# Mutating a minibinder against an Ochrophyta acid phosphatase

The target is an acid phosphatase from Ochrophyta, or possibly one domain of it, and the binder is a 68-residue minibinder. All structures and binding outcomes here come from computational prediction, not measurement.

Target sequence: MSASAASGYLAPLPSNKPKLIAFDLDGTIWSPDMYMLWGGGSPFTPQSSVLLKDCSNKDVKLLGISGEILDELKGGVGGDSIVWEETKTAWVSCTDEPEWAQECMRLFKTPSGSDLKSKIDLEMIHKSNKQTHFNELKEVTGIGFEEMLFFDNERYNCDSVSKLGVKCVHCPEGMTLDIWNSGLRLFD

Starting design: MEFDYDDYMDFLLRYKVRMSPDGELEFLPEDSDDPNGEPVISDPEEYRYLSLLFLYFKDPDRARELLR

Predicted structure:
Amino acid sequence: MSASAASGYLAPLPSNKPKLIAFDLDGTIWSPDMYMLWGGGSPFTPQSSVLLKDCSNKDVKLLGISGEILDELKGGVGGDSIVWEETKTAWVSCTDEPEWAQECMRLFKTPSGSDLKSKIDLEMIHKSNKQTHFNELKEVTGIGFEEMLFFDNERYNCDSVSKLGVKCVHCPEGMTLDIWNSGLRLFD
Amino acid sequence: MEFDYDDYMDFLLRYKVRMSPDGELEFLPEDSDDPNGEPVISDPEEYRYLSLLFLYFKDPDRARELLR
Repeated sequence: MSASAASGYLAPLPSNKPKLIAFDLDGTIWSPDMYMLWGGGSPFTPQSSVLLKDCSNKDVKLLGISGEILDELKGGVGGDSIVWEETKTAWVSCTDEPEWAQECMRLFKTPSGSDLKSKIDLEMIHKSNKQTHFNELKEVTGIGFEEMLFFDNERYNCDSVSKLGVKCVHCPEGMTLDIWNSGLRLFD
Repeated sequence: MEFDYDDYMDFLLRYKVRMSPDGELEFLPEDSDDPNGEPVISDPEEYRYLSLLFLYFKDPDRARELLR
């Protein structure tokens, strides 16, 4: 009973869809950052589709409407339309604990009941300058930087990646509806 | 004090960061697999510099607390 039900989509579709949408993980899709869970971490246990506990009982939770966005991008919202069919999805992360991040992706569920990992075409999860991640994405996909949309809660990552021509959105509280819409507007 | 983003990137390639149960940052070699590994930065001035460098980009509110 949301804007998606009335229109079938979370926010108005852009005039031109990005060909690739990339997301940071820590602080963008979930909180807290993996490095803050040291002394704990794996194994993680689901408490709900949007809340995990690490082995020391610390919370990891989905931010904003992350799950709803992934459902729309992969699996559709509003029935038969595959409006995002030609859009690739990617993780772009520099986490200190990639195995914990992989575990969290498998355990969080979207509203449709899918795990987060199943909604992503490409994973660039390794330590480097994120310009490197985006050069890798361009190399693998052939998609130009100006056709890519990127969300990251860390402003300096956005500043750095935007120098390539990628359209970046700083999302200090993660993937809220307002943030999602503002990213789509960069493609109007 | 202003930190260079390239120095932050170099730091990320050299160190793995973890947070102790007391909330203190600890730095290990980036390739460390040892959950019980000893932190490698013992010099207080170097520790403060690396902590500020990391937090300036990662958690600016906490960086401001360390600058007093």

The starting binder meets the target mainly through two helices and a strand. Its first helix lies against target Lys127, Asn129 and Tyr156. Its first strand runs past target Asp96, Glu97 and Trp38 and forms a backbone hydrogen bond with target Tyr35. Its second helix reaches target Asp33, Tyr35, Glu154 and Tyr156.

Each step mutates the running best, which at first is this starting design.

## Step 1: Lys16Gln

Q: Binder Lys16, in the first strand, rests against target Asp96 and forms a salt bridge with target Glu97. What does neutral glutamine do here?

A: The mutant is predicted to bind worse and is dropped. Gln16 only grazes target Asp96 and Lys127. The salt bridge is gone, suggesting that this acidic loop favors a positive partner.

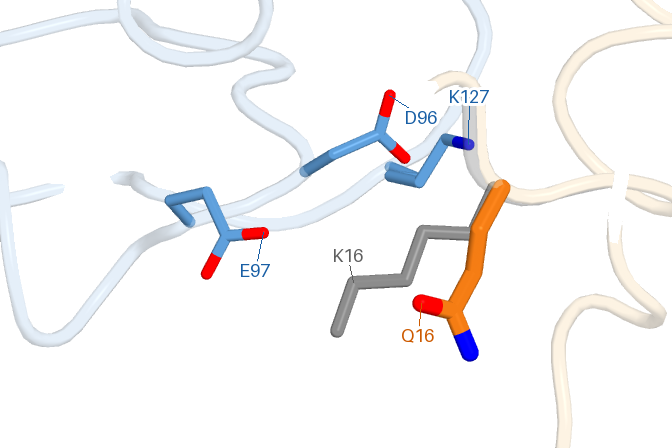
Lys16Gln near target Asp96, Glu97 and Lys127, with the old side chain gray, the new one orange and target residues blue. Each close-up shows one of several predicted models, with close polar atoms joined by dashes; some don't hold up in repeat predictions, and the text doesn't count them.

## Step 2: Tyr56Gln

Q: In the second helix, binder Tyr56 lies against target Tyr156 and hydrogen-bonds to it. How does glutamine compare?

A: The modelled interaction gets weaker, so tyrosine stays. Gln56 makes no lasting contact with the target. Although it can form hydrogen bonds, it probably lacks the reach and broad surface of the ring.

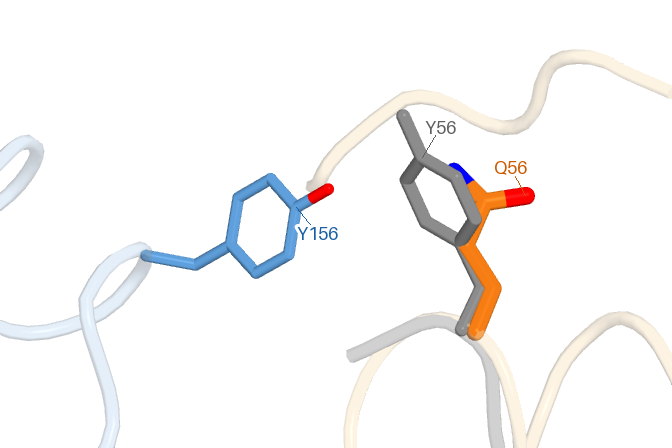
Tyr56Gln with target Tyr156.

## Step 3: Arg18Glu

Q: Binder Arg18, in the first strand, leans on target Trp38. What follows from reversing its charge?

A: The reversal is predicted to impair binding and is discarded. Glu18 still touches target Trp38, and binder Glu26 and Pro35 gain contacts with that residue. However, the new carboxylate sits near target Glu97, and repulsion likely outweighs those gains.

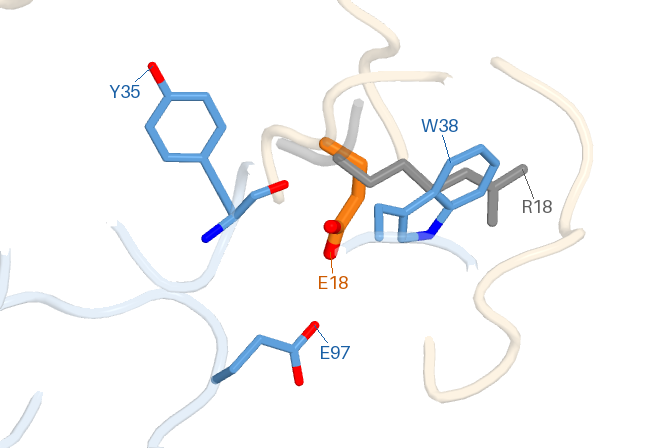
Arg18Glu with target Tyr35, Trp38 and Glu97.

## Step 4: Val17Ile and Glu30Ile

Q: Binder Val17, in the first strand, touches target Tyr35, while binder Glu30, in a loop, touches target Lys127. What if both become isoleucine?

A: Predicted binding is about the same, and neither mutation is kept. Ile17 contacts target Asp96 instead, with a hydrogen bond from its backbone, and Ile30 stays against target Lys127. The two effects could be small or could cancel.

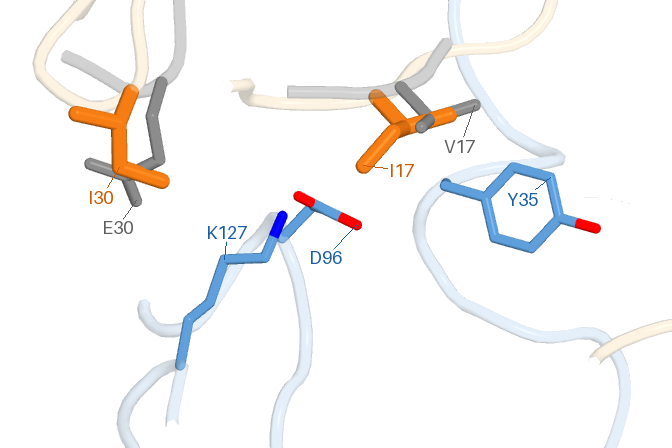
Val17Ile and Glu30Ile with target Tyr35, Asp96 and Lys127.

## Step 5: Glu26Tyr and Ala63Tyr

Q: Binder Glu26, in the second strand, just brushes target Trp38, and binder Ala63, in the third helix, has no consistent target contact. What do two tyrosines do?

A: This design is expected to be a stronger binder and becomes the running best. Tyr26 settles against target Trp38, Tyr63 finds no regular partner, and binder Arg18 gains a salt bridge with target Glu97. Aromatic contact is a plausible contributor, but neither mutation is tested alone, so neither can take the credit.

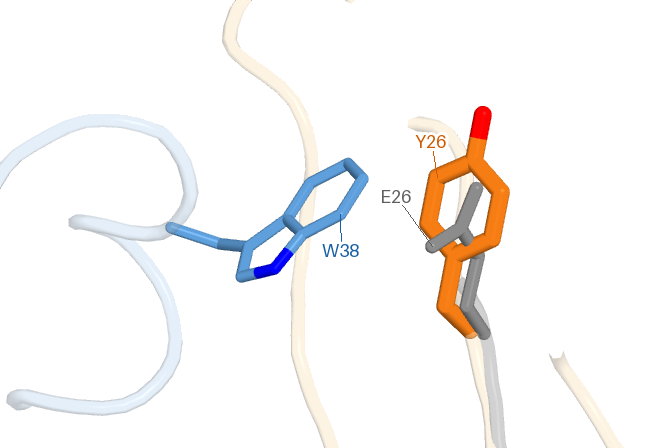
Glu26Tyr with target Trp38.

## Step 6: Met19Gln

Q: In the first strand, binder Met19 touches target Tyr35 and Met36, and its backbone hydrogen-bonds to that of Tyr35. What happens with polar glutamine?

A: The modelled interaction hardly changes, and methionine stays. Gln19 makes the same contacts, perhaps because it is similar in length and the hydrogen bond involves no side-chain atoms.

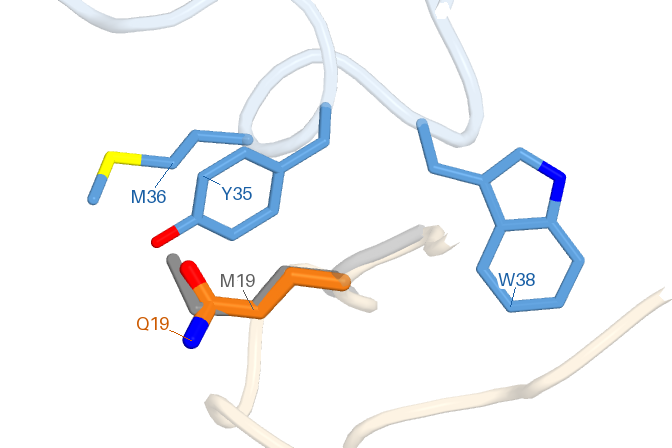
Met19Gln with target Tyr35, Met36 and Trp38.

## Step 7: Leu13Arg

Q: Binder Leu13, in the first helix, sits against target Lys127. How does arginine fare?

A: It is predicted to destabilize the complex, so leucine remains. Arg13 holds no stable target contact. Leucine probably suits the hydrocarbon stretch of the target lysine, whose positive charge may turn arginine away.

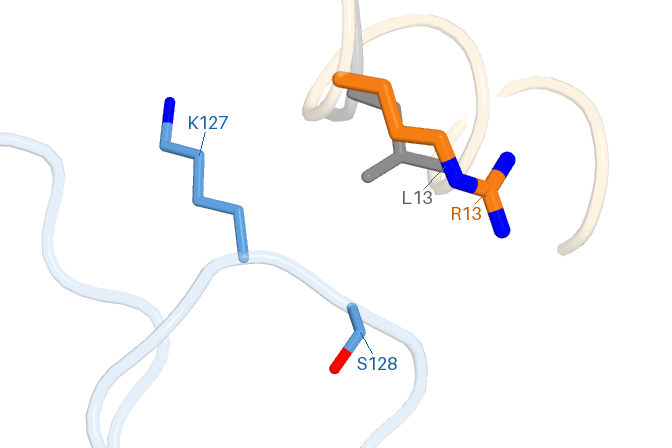
Leu13Arg with target Lys127 and Ser128.

## Step 8: Met9Trp

Q: Binder Met9, also in the first helix, contacts target Asn129. What does bulky tryptophan change?

A: The mutant is predicted to bind about as well and is not carried forward. Trp9 spreads across target Cys94, Ser128 and Asn129, while binder Leu13 loses touch with target Lys127. The gain and loss may offset each other.

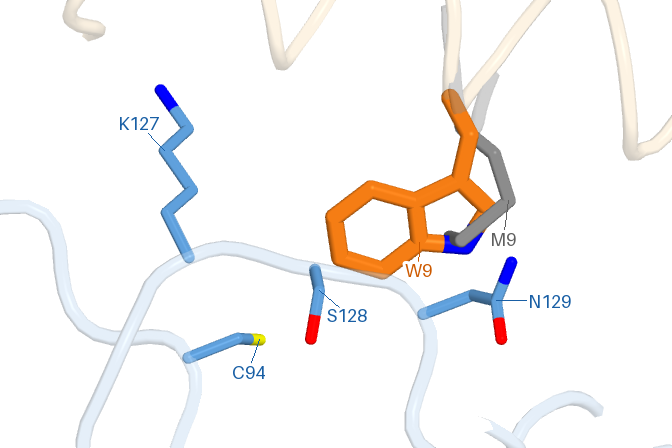
Met9Trp with target Cys94, Lys127, Ser128 and Asn129.

## Step 9: Leu12Arg

Q: Binder Leu12, in the first helix, hydrogen-bonds to target Lys127 through its own backbone. What is the effect of arginine?

A: The modelled interaction gets stronger, giving a new running best. Arg12 keeps that bond, adds one to the backbone of target Cys94 and forms a salt bridge with target Asp96. Reaching this loop seems to outweigh the like charge of nearby target Lys127.

Other contacts shift too. Binder Tyr5 trades target Asn157 and Ser160 for Asn129, and binder Met9 moves from target Asn129 to Lys127 and Ser128.

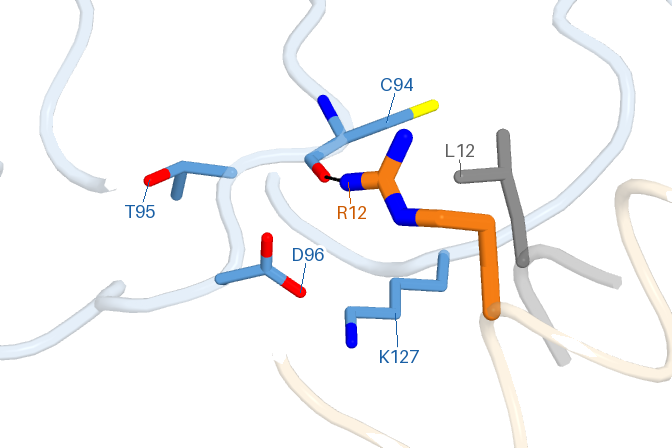
Leu12Arg with target Cys94, Thr95, Asp96 and Lys127.

## Step 10: Tyr5Arg

Q: Binder Tyr5, early in the first helix, now lies against target Asn129 and Tyr156. What does arginine do in its place?

A: The result is expected to be a weaker binder and is set aside. Arg5 still touches target Tyr156 and forms a salt bridge with target Asp159, but leaves Asn129. Among other losses, binder Arg12 no longer bonds to target Cys94. The ring may help seat the helix in a way that a new charge pair cannot.

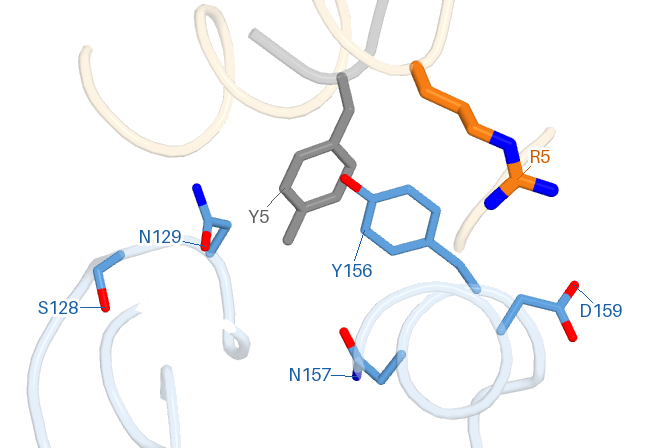
Tyr5Arg with target Ser128, Asn129, Tyr156, Asn157 and Asp159.

## Step 11: Arg12Tyr

Q: Binder Arg12 links the first helix to target Cys94, Asp96 and Lys127. What if it becomes tyrosine?

A: Predicted binding holds roughly level, and arginine stays. Tyr12 lies against all three residues, hydrogen-bonds to the backbones of target Cys94 and Asp96, and keeps the bond to target Lys127. Reach and hydrogen bonding thus appear to matter more here than positive charge.

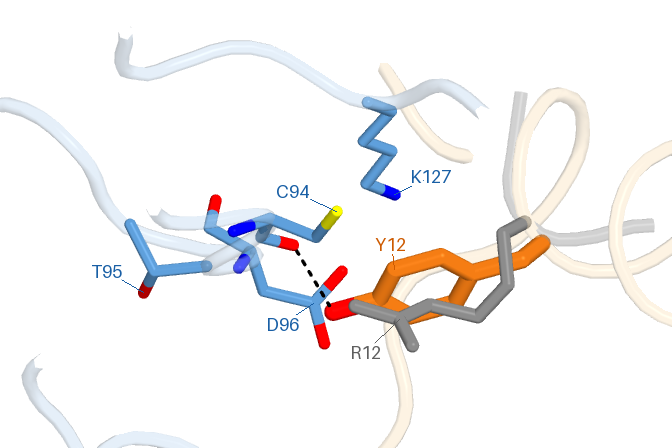
Arg12Tyr with target Cys94, Thr95, Asp96 and Lys127.

## Step 12: Met19Leu

Q: Binder Met19 still sits against target Tyr35 and Met36. How does branched leucine compare?

A: The complex is predicted to be about as stable, so the running best stands. Leu19 preserves both contacts and the backbone hydrogen bond with target Tyr35. As with glutamine, the backbone seems more important than the exact side chain.

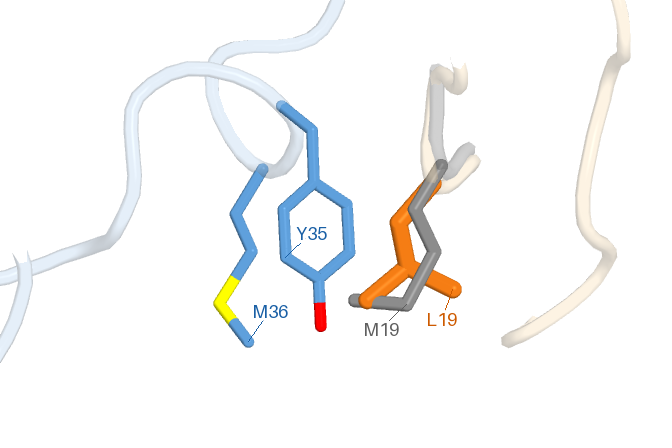
Met19Leu with target Tyr35 and Met36.

## Step 13: Arg18Tyr

Q: Binder Arg18 now touches target Trp38 and Trp100 and forms a salt bridge with target Glu97. What comes of placing tyrosine here?

A: The mutation is predicted to impair binding and is not kept. Tyr18 contacts target Trp38 and Glu97, with a hydrogen bond replacing the salt bridge. Binder Arg12 also loses its bond to target Cys94, and binder Lys16 its contact with target Asp96. Together with Arg18Glu, this suggests a preference for positive charge.

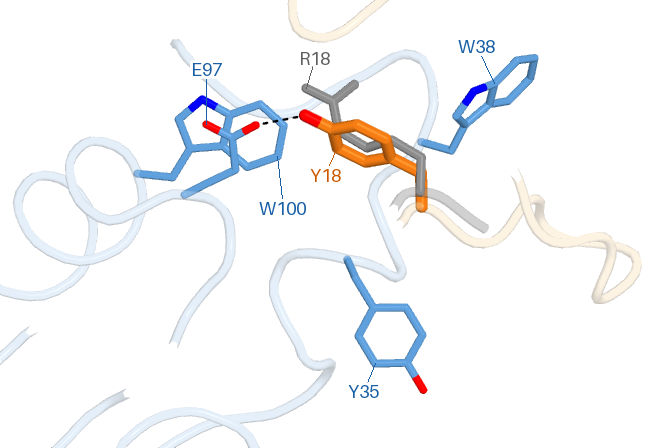
Arg18Tyr with target Tyr35, Trp38, Glu97 and Trp100.

## Step 14: Pro35Ile

Q: Binder Pro35, in a loop, skims target Trp38, Gly39 and Gly40. What happens with isoleucine?

A: The mutant is predicted to bind better and becomes the running best. Ile35 rests on target Trp38, and binder Arg18 gains a hydrogen bond to that tryptophan's backbone. Fuller hydrophobic contact and a less constrained loop may both help, even though binder Asp33 now approaches the like charge of target Glu97.

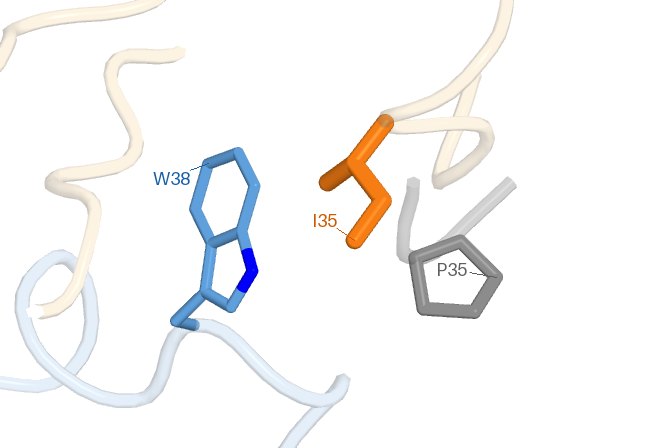
Pro35Ile with target Trp38, the old binder overlaid on the new pose.

## Step 15: Lys58Tyr

Q: Binder Lys58, in the second helix, forms salt bridges with target Asp33 and Glu154 and lies along target Tyr35. How does tyrosine fare?

A: The modelled interaction gets far weaker, and lysine stays. Tyr58 touches all three residues and hydrogen-bonds to target Asp33, but both salt bridges vanish. A neutral ring probably covers these acids without compensating for their charge.

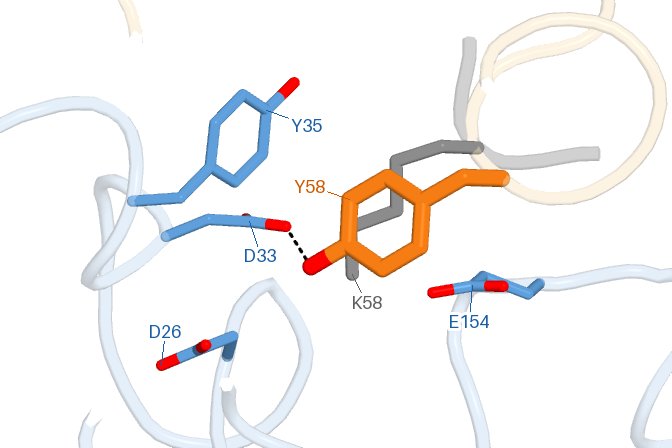
Lys58Tyr with target Asp26, Asp33, Tyr35 and Glu154.

## Step 16: Ser20Phe

Q: Binder Ser20, in the first strand, sits against target Trp38. What does phenylalanine do there?

A: It is predicted to destabilize the complex, so serine remains. Phe20 makes only glancing contact with target Trp38, and binder Arg18 and Tyr26 lose their hold on it. The large ring likely crowds an already occupied space.

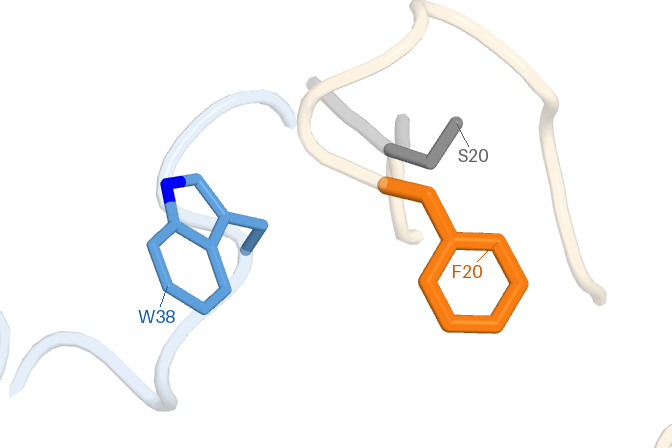
Ser20Phe with target Trp38.

## The final design and what the target favors

The overall best is the design from step 14, carrying Leu12Arg, Glu26Tyr, Pro35Ile and Ala63Tyr. It is predicted to bind far better than the start, and its interface is modelled with confidence.

Final design: MEFDYDDYMDFRLRYKVRMSPDGELYFLPEDSDDINGEPVISDPEEYRYLSLLFLYFKDPDRYRELLR

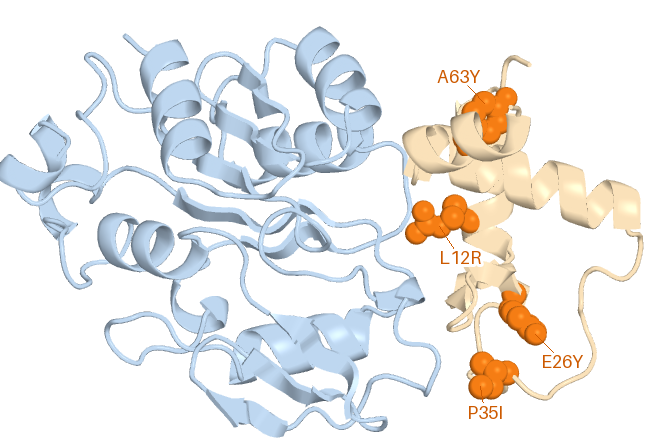
The whole final complex, with the target pale blue, the binder pale orange and side chains that differ from the start as orange spheres.

The predictions favor positive side chains facing the target's acids: above all binder Lys58 at target Asp33 and Glu154, and also binder Lys16 and Arg18 at target Glu97. At binder position 12, they favor a long hydrogen-bonding side chain, arginine or tyrosine, that reaches target Cys94 and Asp96.

Around target Trp38, they favor binder Ile35 and a small Ser20, with Tyr26 a possible contributor. Elsewhere on the binder, they prefer leucine at 13 and tyrosine at 5 and 56, although Tyr56 is tested only in the starting design and is not among the final contacts. Binder position 19 supplies a backbone hydrogen bond and accepts methionine, glutamine or leucine.

On the binder, the predictions argue against removing the positive charge at 16, 18 or 58, placing arginine at 5 or 13, and adding a bulky ring at 20.